Interviewer: How does a small helical binder hold a surface where greasy side chains lie among charged and polar ones? That is the problem on this FHA domain-containing protein from Actinomycetota.

The target sequence is: MPSDVPPAPLSPREGAALLAATAEGDPFVVWRDGDGELQLLGLADRQEPLTVGRHGDLPVTWDSLVSRVHCQLVPVGSEWTVHDDGLSRNGTFVNGEKVTTRRRLRDRDALRVGGTVLQFRRPEAGSGETEVDAVAAQGQVAVTPAQHDVLRALCAPFDIARGVPPASNEDIAGALFLSVDAVKAHLRQLYARFDLTELPPHQKRDRLAREALRRGLVSTG

The 67-residue starting minibinder is: MTEEEKRREYRMLQRMLANEDDAYLEFRRKLAEAPDSELADLYKIKINQASTNEFLLQDMMEEVKAQ

This is the structural model for those sequences.
Amino acid sequence: MPSDVPPAPLSPREGAALLAATAEGDPFVVWRDGDGELQLLGLADRQEPLTVGRHGDLPVTWDSLVSRVHCQLVPVGSEWTVHDDGLSRNGTFVNGEKVTTRRRLRDRDALRVGGTVLQFRRPEAGSGETEVDAVAAQGQVAVTPAQHDVLRALCAPFDIARGVPPASNEDIAGALFLSVDAVKAHLRQLYARFDLTELPPHQKRDRLAREALRRGLVSTG
Amino acid sequence: MTEEEKRREYRMLQRMLANEDDAYLEFRRKLAEAPDSELADLYKIKINQASTNEFLLQDMMEEVKAQ
């Protein structure tokens, strides 16, 4: 495992494959596997739900944060929905919002299971880049299990309304039984992954906590 | 380094990282179930080792991408 390799910029071959799949006009799902290879799964003419998980029809075998059966993609008429009604241990997220039972998928929705992000595509004639690019980029942030734990610990005390800041490095280290140096190293990696390296240090921590919550990498409650 | 060599190196590092991620989770589970403080302390050491290996491997993967 790790299944959470951040997507590299598209190579010309990958771009051509994505363009070809888009031109066919049928819905598909795209993601990067544990080796960083771009994968596509066509959904044309599927009438049966497919399971997503470490042991599913869409196998996410590299990501230990993903349950064996994590969620289902279910065709409903001409639409597709994602269902996670208690199936996953760590939750299923669409565009950073946790799926509580089911959620309709729209073109370019980012589906996150564990640290792996998949994009649902439903091309239509004339579709362009006018849709939410920030959401797609957001959905491609990969984190390791330790980094996920760091994010949860960081956000645990965080309460914007009450003015409670995110946890300190020392508090995170104590909660997770990691050295302070390890916590700092993970945070530096996370700052880079979230494009926060240019901010002043105090702003980095706060912004990371806000982004982790917004993207659904950590759950409320 | 050629593009093919970079991809091969990146994939190798990914597999190594997956192994460390698995170790991290396993020792977290063992810590939660530890029957005594001696084993708990051992598992905390193993967790820290795996966590360290995770970010070192991620740094190496970033270096490969930057080449």

Designer: It has to cover the nonpolar patches while giving any polar group it buries a partner. All structures and binding outcomes here are computed, not measured.

At the start, the binder's first helix lays Asp21, Tyr24 and Leu25 against the target's Pro145, with Tyr24 also hydrogen-bonding to target Asp149. The binder's Leu31 and Lys44 meet Phe177 in a target loop, and its second helix runs past the target's His186 and Gln189.

Interviewer: Take S51A, in the second helix. The binder's Ser51 hydrogen-bonds to target His186 through both side chain and backbone. What happens without the hydroxyl?

Designer: Predicted binding is improved, and this design becomes the baseline. Ala51 keeps the backbone bond and rests against target Leu178, although binder Gln58 loses touch with target Thr144 and binder Glu62 loses its salt bridge to target Arg193. A methyl group probably suits this partly greasy spot better than a hydroxyl, which is costly to strip of water.

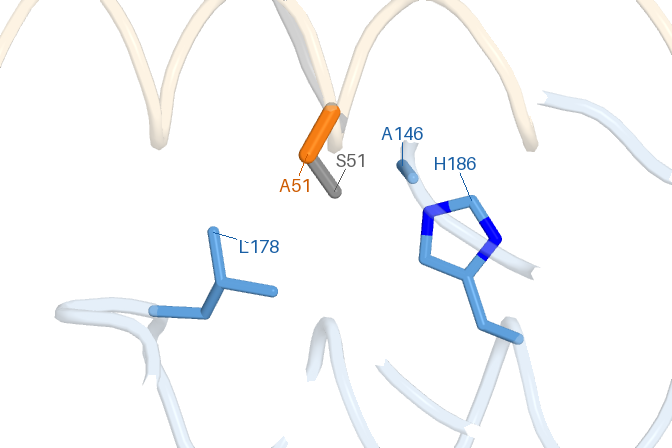
S51A near target Ala146, Leu178 and His186, with the old side chain gray, the new one orange and target residues blue. Only one of the repeated predictions is pictured each time, with dashes for its possible hydrogen bonds; the text counts only contacts that most of the models share.

Interviewer: What about I45E+A51S? The binder's Ile45, also in the second helix, touches target Pro7, and Ala51 sits by Leu178 and His186.

Designer: The pair is expected to reduce affinity, so the baseline stands. Glu45 finds no lasting partner, while Ser51 regains its side-chain bond to His186 in a shifted pose. The serine is a plausible cause, given the previous design, but this pair cannot separate the changes.

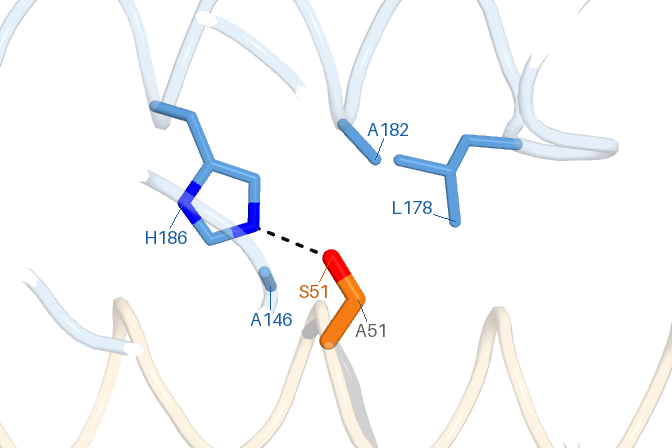
A51S with target Ala146, Leu178, Ala182 and His186.

Interviewer: F27Y adds a hydroxyl to a first-helix ring that has no regular contact with the target. Does it matter?

Designer: Predicted binding is essentially unchanged, and Phe27 stays. The binder settles differently, but the tyrosine also lies clear of the target, so its hydroxyl apparently has nothing to offer.

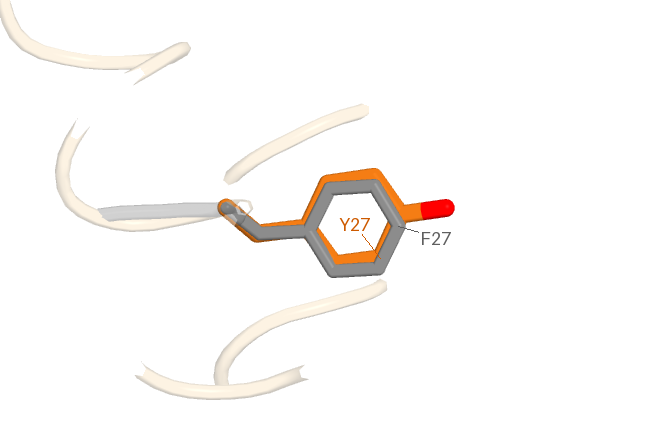
F27Y, with no target residue near enough to draw.

Interviewer: Consider K44R+E54R, both in the second helix. The binder's Lys44 lies against target Phe177, and in the baseline its Glu54 hydrogen-bonds to target Thr144.

Designer: Together they are predicted to diminish binding sharply, and neither is kept. The binder cannot be placed reliably, so there are no new contacts to read. Arg54 would replace a hydrogen-bond acceptor with a longer, positive donor, which may fit poorly, but Arg44 could contribute too.

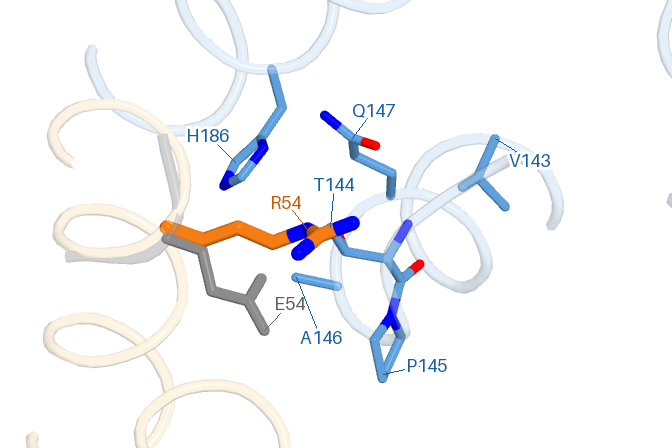
E54R overlaid on the baseline pose, near target Thr144, Ala146, Gln147 and His186.

Interviewer: In the first helix, the binder's Arg28 forms a salt bridge with target Asp149, hydrogen-bonds to the backbone of target Leu176 and leans against that residue. How does R28M fare?

Designer: Predicted binding is greatly reduced, and Arg28 remains. No dependable bound arrangement emerges. Methionine offers a long nonpolar chain but can neither pair with a carboxylate nor donate to a backbone carbonyl, which suggests that arginine's charged tip is what counts.

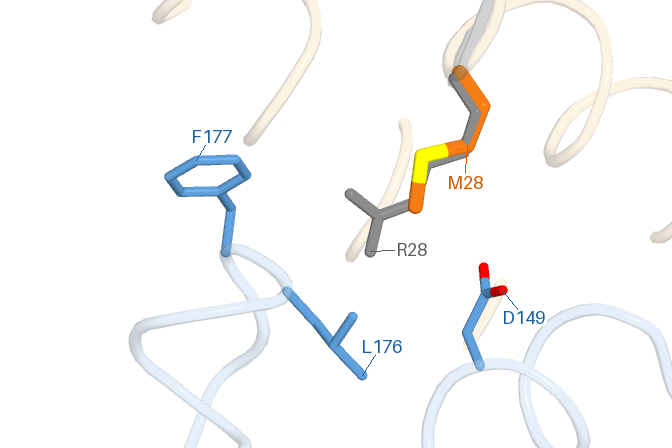
R28M overlaid on the baseline pose, with target Asp149, Leu176 and Phe177.

Interviewer: K44F+E54F puts aromatic rings where the binder's lysine meets Phe177 and its glutamate bonds to Thr144. What follows?

Designer: This is expected to reduce affinity severely, and both changes are dropped. The binder's position is again uncertain. A rigid ring at 54 would give up the hydrogen bond and might crowd its neighbours, though the effect of Phe44 cannot be separated out.

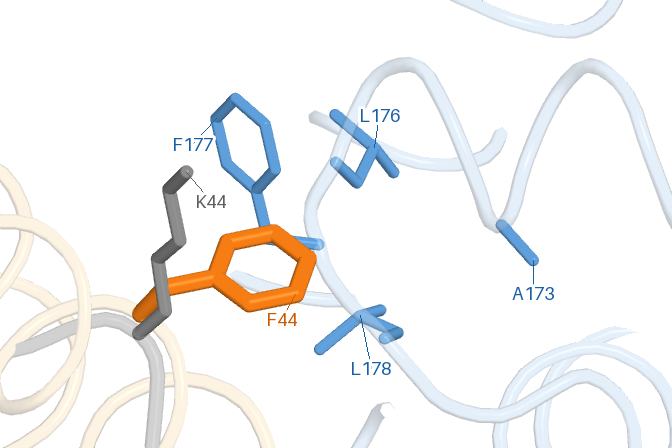
K44F overlaid on the baseline pose, with target Ala173, Leu176, Phe177 and Leu178.

Interviewer: R28Q offers a neutral, polar side chain in place of the arginine that holds Asp149 and Leu176. What does that do?

Designer: It is predicted to diminish binding by a wide margin, leaving the baseline as it is. Gln28 only grazes target Asp149, Leu176 and Phe177. The binder moves and its Asn48 gains a hydrogen bond to target Ser179, evidently too little to compensate. Taken with methionine, this implies that the position needs arginine's reach and positive charge.

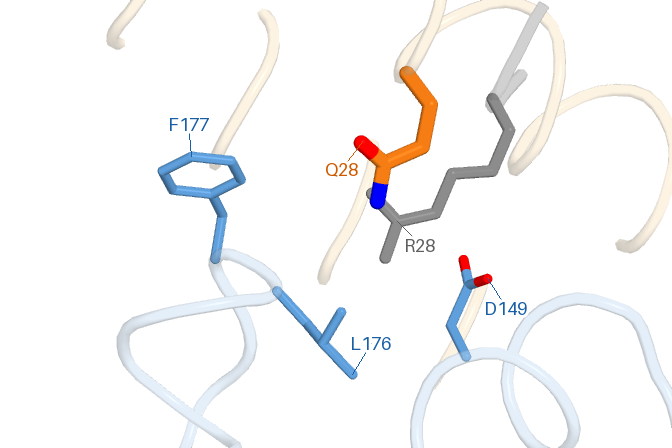
R28Q with target Asp149, Leu176 and Phe177.

Interviewer: And E54K alone, reversing the charge of the binder residue that bonds to Thr144?

Designer: Predicted binding is strongly reduced, with no trustworthy placement, so Glu54 is retained. A change at 54 is therefore enough to disrupt the modelled complex, and the earlier pairs say little about position 44. Lysine, arginine and phenylalanine are all sizeable and lack glutamate's acceptor oxygens, which may make them awkward here.

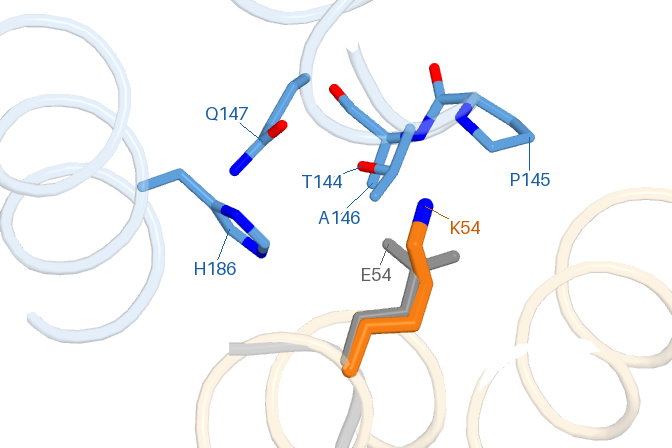
E54K overlaid on the baseline pose, near target Thr144, Ala146, Gln147 and His186.

Interviewer: L25Q+L57R makes a leucine in each binder helix polar. Leu25 touches target Pro145, and Leu57 touches target Leu19.

Designer: Predicted binding is about the same, and the leucines stay. Gln25 still meets Pro145 and, in an altered pose, bonds to the backbone of target Ser64, a residue that binder Asp21 now bonds to as well. However, Arg57 has no stable partner, binder Gln58 loses its bond to target Gln147, and binder Arg29 approaches the like-charged target Arg89. Gains and losses may cancel.

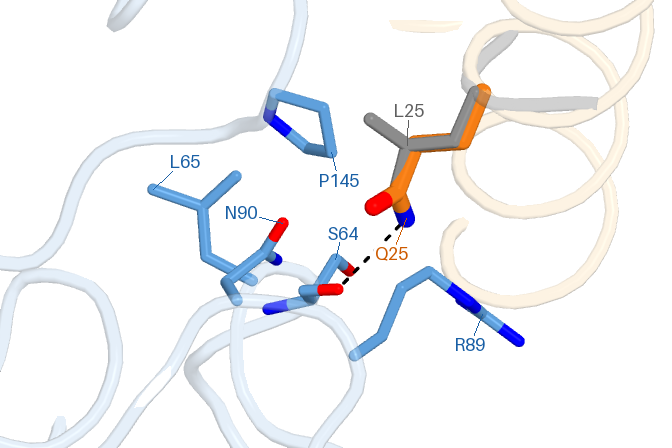
L25Q with target Ser64, Leu65, Arg89, Asn90 and Pro145.

Interviewer: What does I45E do by itself, replacing the binder's isoleucine next to target Pro7?

Designer: It leaves predicted affinity roughly unchanged and is not adopted. Glu45 holds nothing consistently, while the repositioned binder brings Tyr10 to target Pro2 and Lys65 to target Val5. The Pro7 contact seems dispensable, which points to the restored serine as the likelier liability in I45E+A51S.

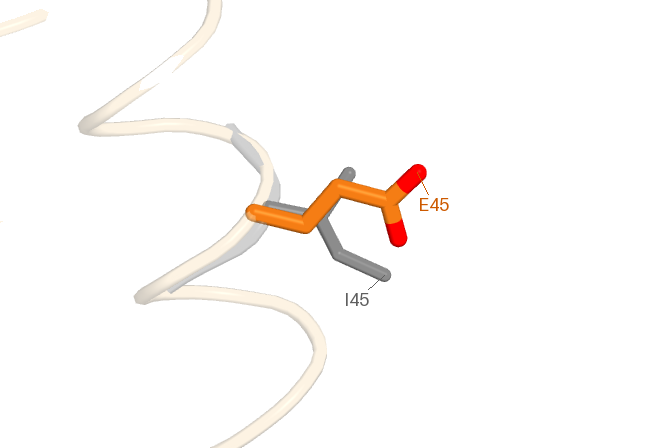
I45E, with no target residue within drawing range.

Interviewer: F55A removes a ring from the second helix. The binder's Phe55 covers target Ala182, Ala185 and His186, and its backbone bonds to Gln189.

Designer: The change is predicted to boost binding, giving a new baseline that also carries Ala51. Ala55 keeps contact with His186, and the binder reseats so that its Glu54 lies against that histidine too. The lost ring contacts would not suggest a gain. Perhaps the bulk keeps the helix from settling well.

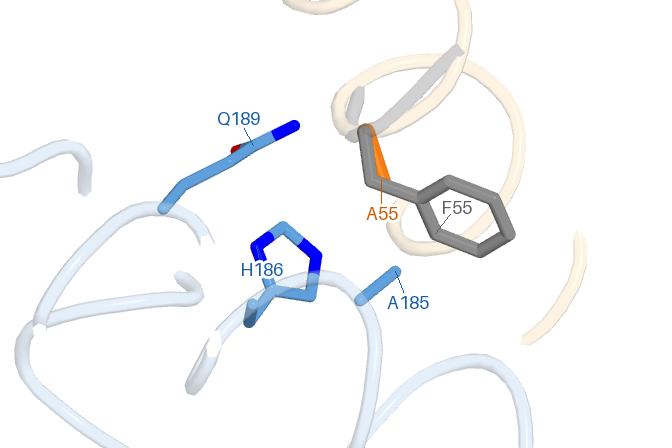
F55A with target Ala185, His186 and Gln189.

Interviewer: How about D21N+Q58M? The binder's Asp21 touches target Pro145, while its Gln58, in the second helix, bonds to target Gln147 and lies against Gln189.

Designer: These are expected to enhance affinity, and both join the baseline. With some repositioning, Asn21 remains against Pro145, and Met58 trades the hydrogen bond for packing with Thr144 and Gln189. A neutral amide may be easier to bury beside proline than a carboxylate, and methionine may fit its surroundings well, but neither can take the credit alone.

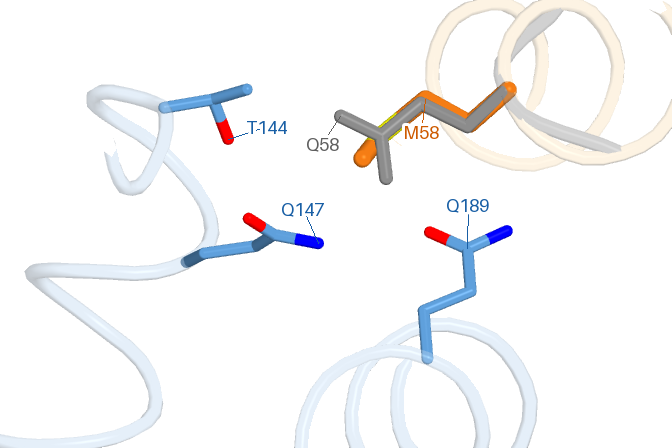
Q58M with target Thr144, Gln147 and Gln189.

Interviewer: E38P introduces proline in the binder's second helix, where the glutamate has no persistent target contact.

Designer: Predicted binding is little changed, so Glu38 stays. The pose adjusts, but Pro38 is also away from the target. Proline often disrupts helices, and it is probably tolerated here because it falls near the helix's beginning.

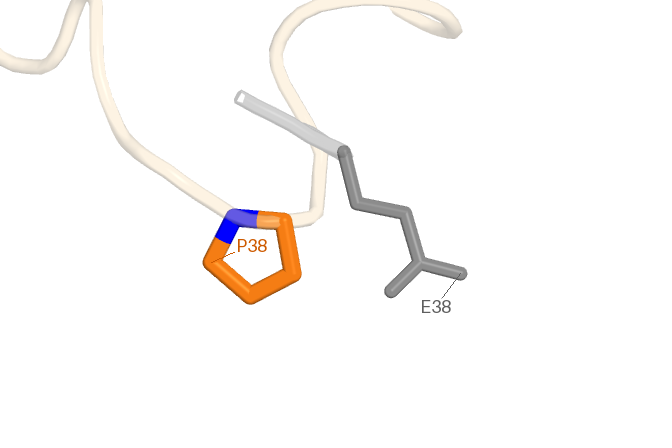
E38P, with no target residue close enough to show.

Interviewer: T52S trims a methyl from a second-helix residue that only brushes target Ser179 and Ala182. Any effect?

Designer: Expected affinity holds about level, and Thr52 is kept. Despite some movement of the binder, serine skims the same residues, so the methyl seems to contribute little.

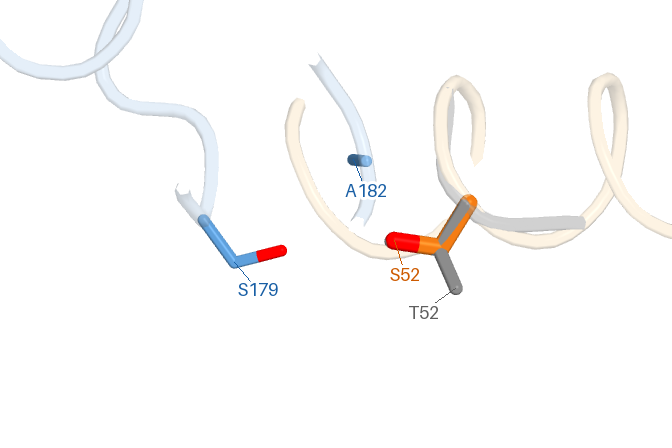
T52S with target Ser179 and Ala182.

Interviewer: E54S+M58N shortens both side chains. The binder's Glu54 bonds to Thr144 and touches His186, while its Met58 lies against Thr144 and Gln189.

Designer: Predicted binding is improved, and the pair is carried forward. The binder shifts, Ser54 makes only light contact with target Ala146 and His186, and Asn58 hydrogen-bonds to Gln189 while lying against it. That bond may help, though the changes are not separated. Glutamate is evidently not essential at 54 in this setting, and a small serine may fit where the bulkier replacements do not.

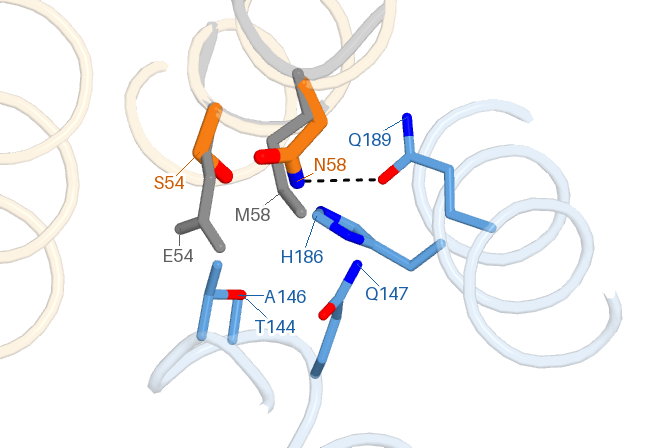
E54S+M58N with target Thr144, Ala146, Gln147, His186 and Gln189.

Interviewer: Which design comes out best overall?

Designer: This last one, which differs from the start by D21N+S51A+E54S+F55A+Q58N. Its predicted binding is greatly improved, and its interface is modelled with confidence.

Its sequence is: MTEEEKRREYRMLQRMLANENDAYLEFRRKLAEAPDSELADLYKIKINQAATNSALLNDMMEEVKAQ

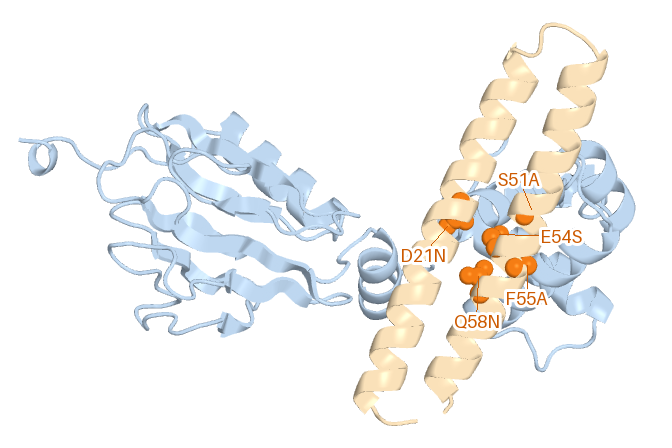
The whole final complex, with the target pale blue, the binder pale orange and side chains that differ from the start as orange spheres.

Interviewer: What does this target want from a binder?

Designer: The predictions favor arginine at binder position 28, reaching target Asp149 and the Leu176 backbone. Around it, the binder's Tyr24 bonds to Asp149, Asn21 and Leu25 cover Pro145, and Leu31 and Lys44 meet Phe177, although their individual contributions are not isolated.

Along the second helix, they favor compact side chains: alanines at 51 and 55 against target Leu178 and His186, and serine at 54 together with asparagine at 58, which bonds to target Gln189. The binder's Asp59 also bonds to Gln189 and forms a salt bridge with target Arg188.

They argue against neutral replacements for Arg28, a hydroxyl at 51, a large ring at 55, and lysine, or probably other bulky substitutes, at 54. The changes tried at 27, 38, 45 and 52 make little predicted difference.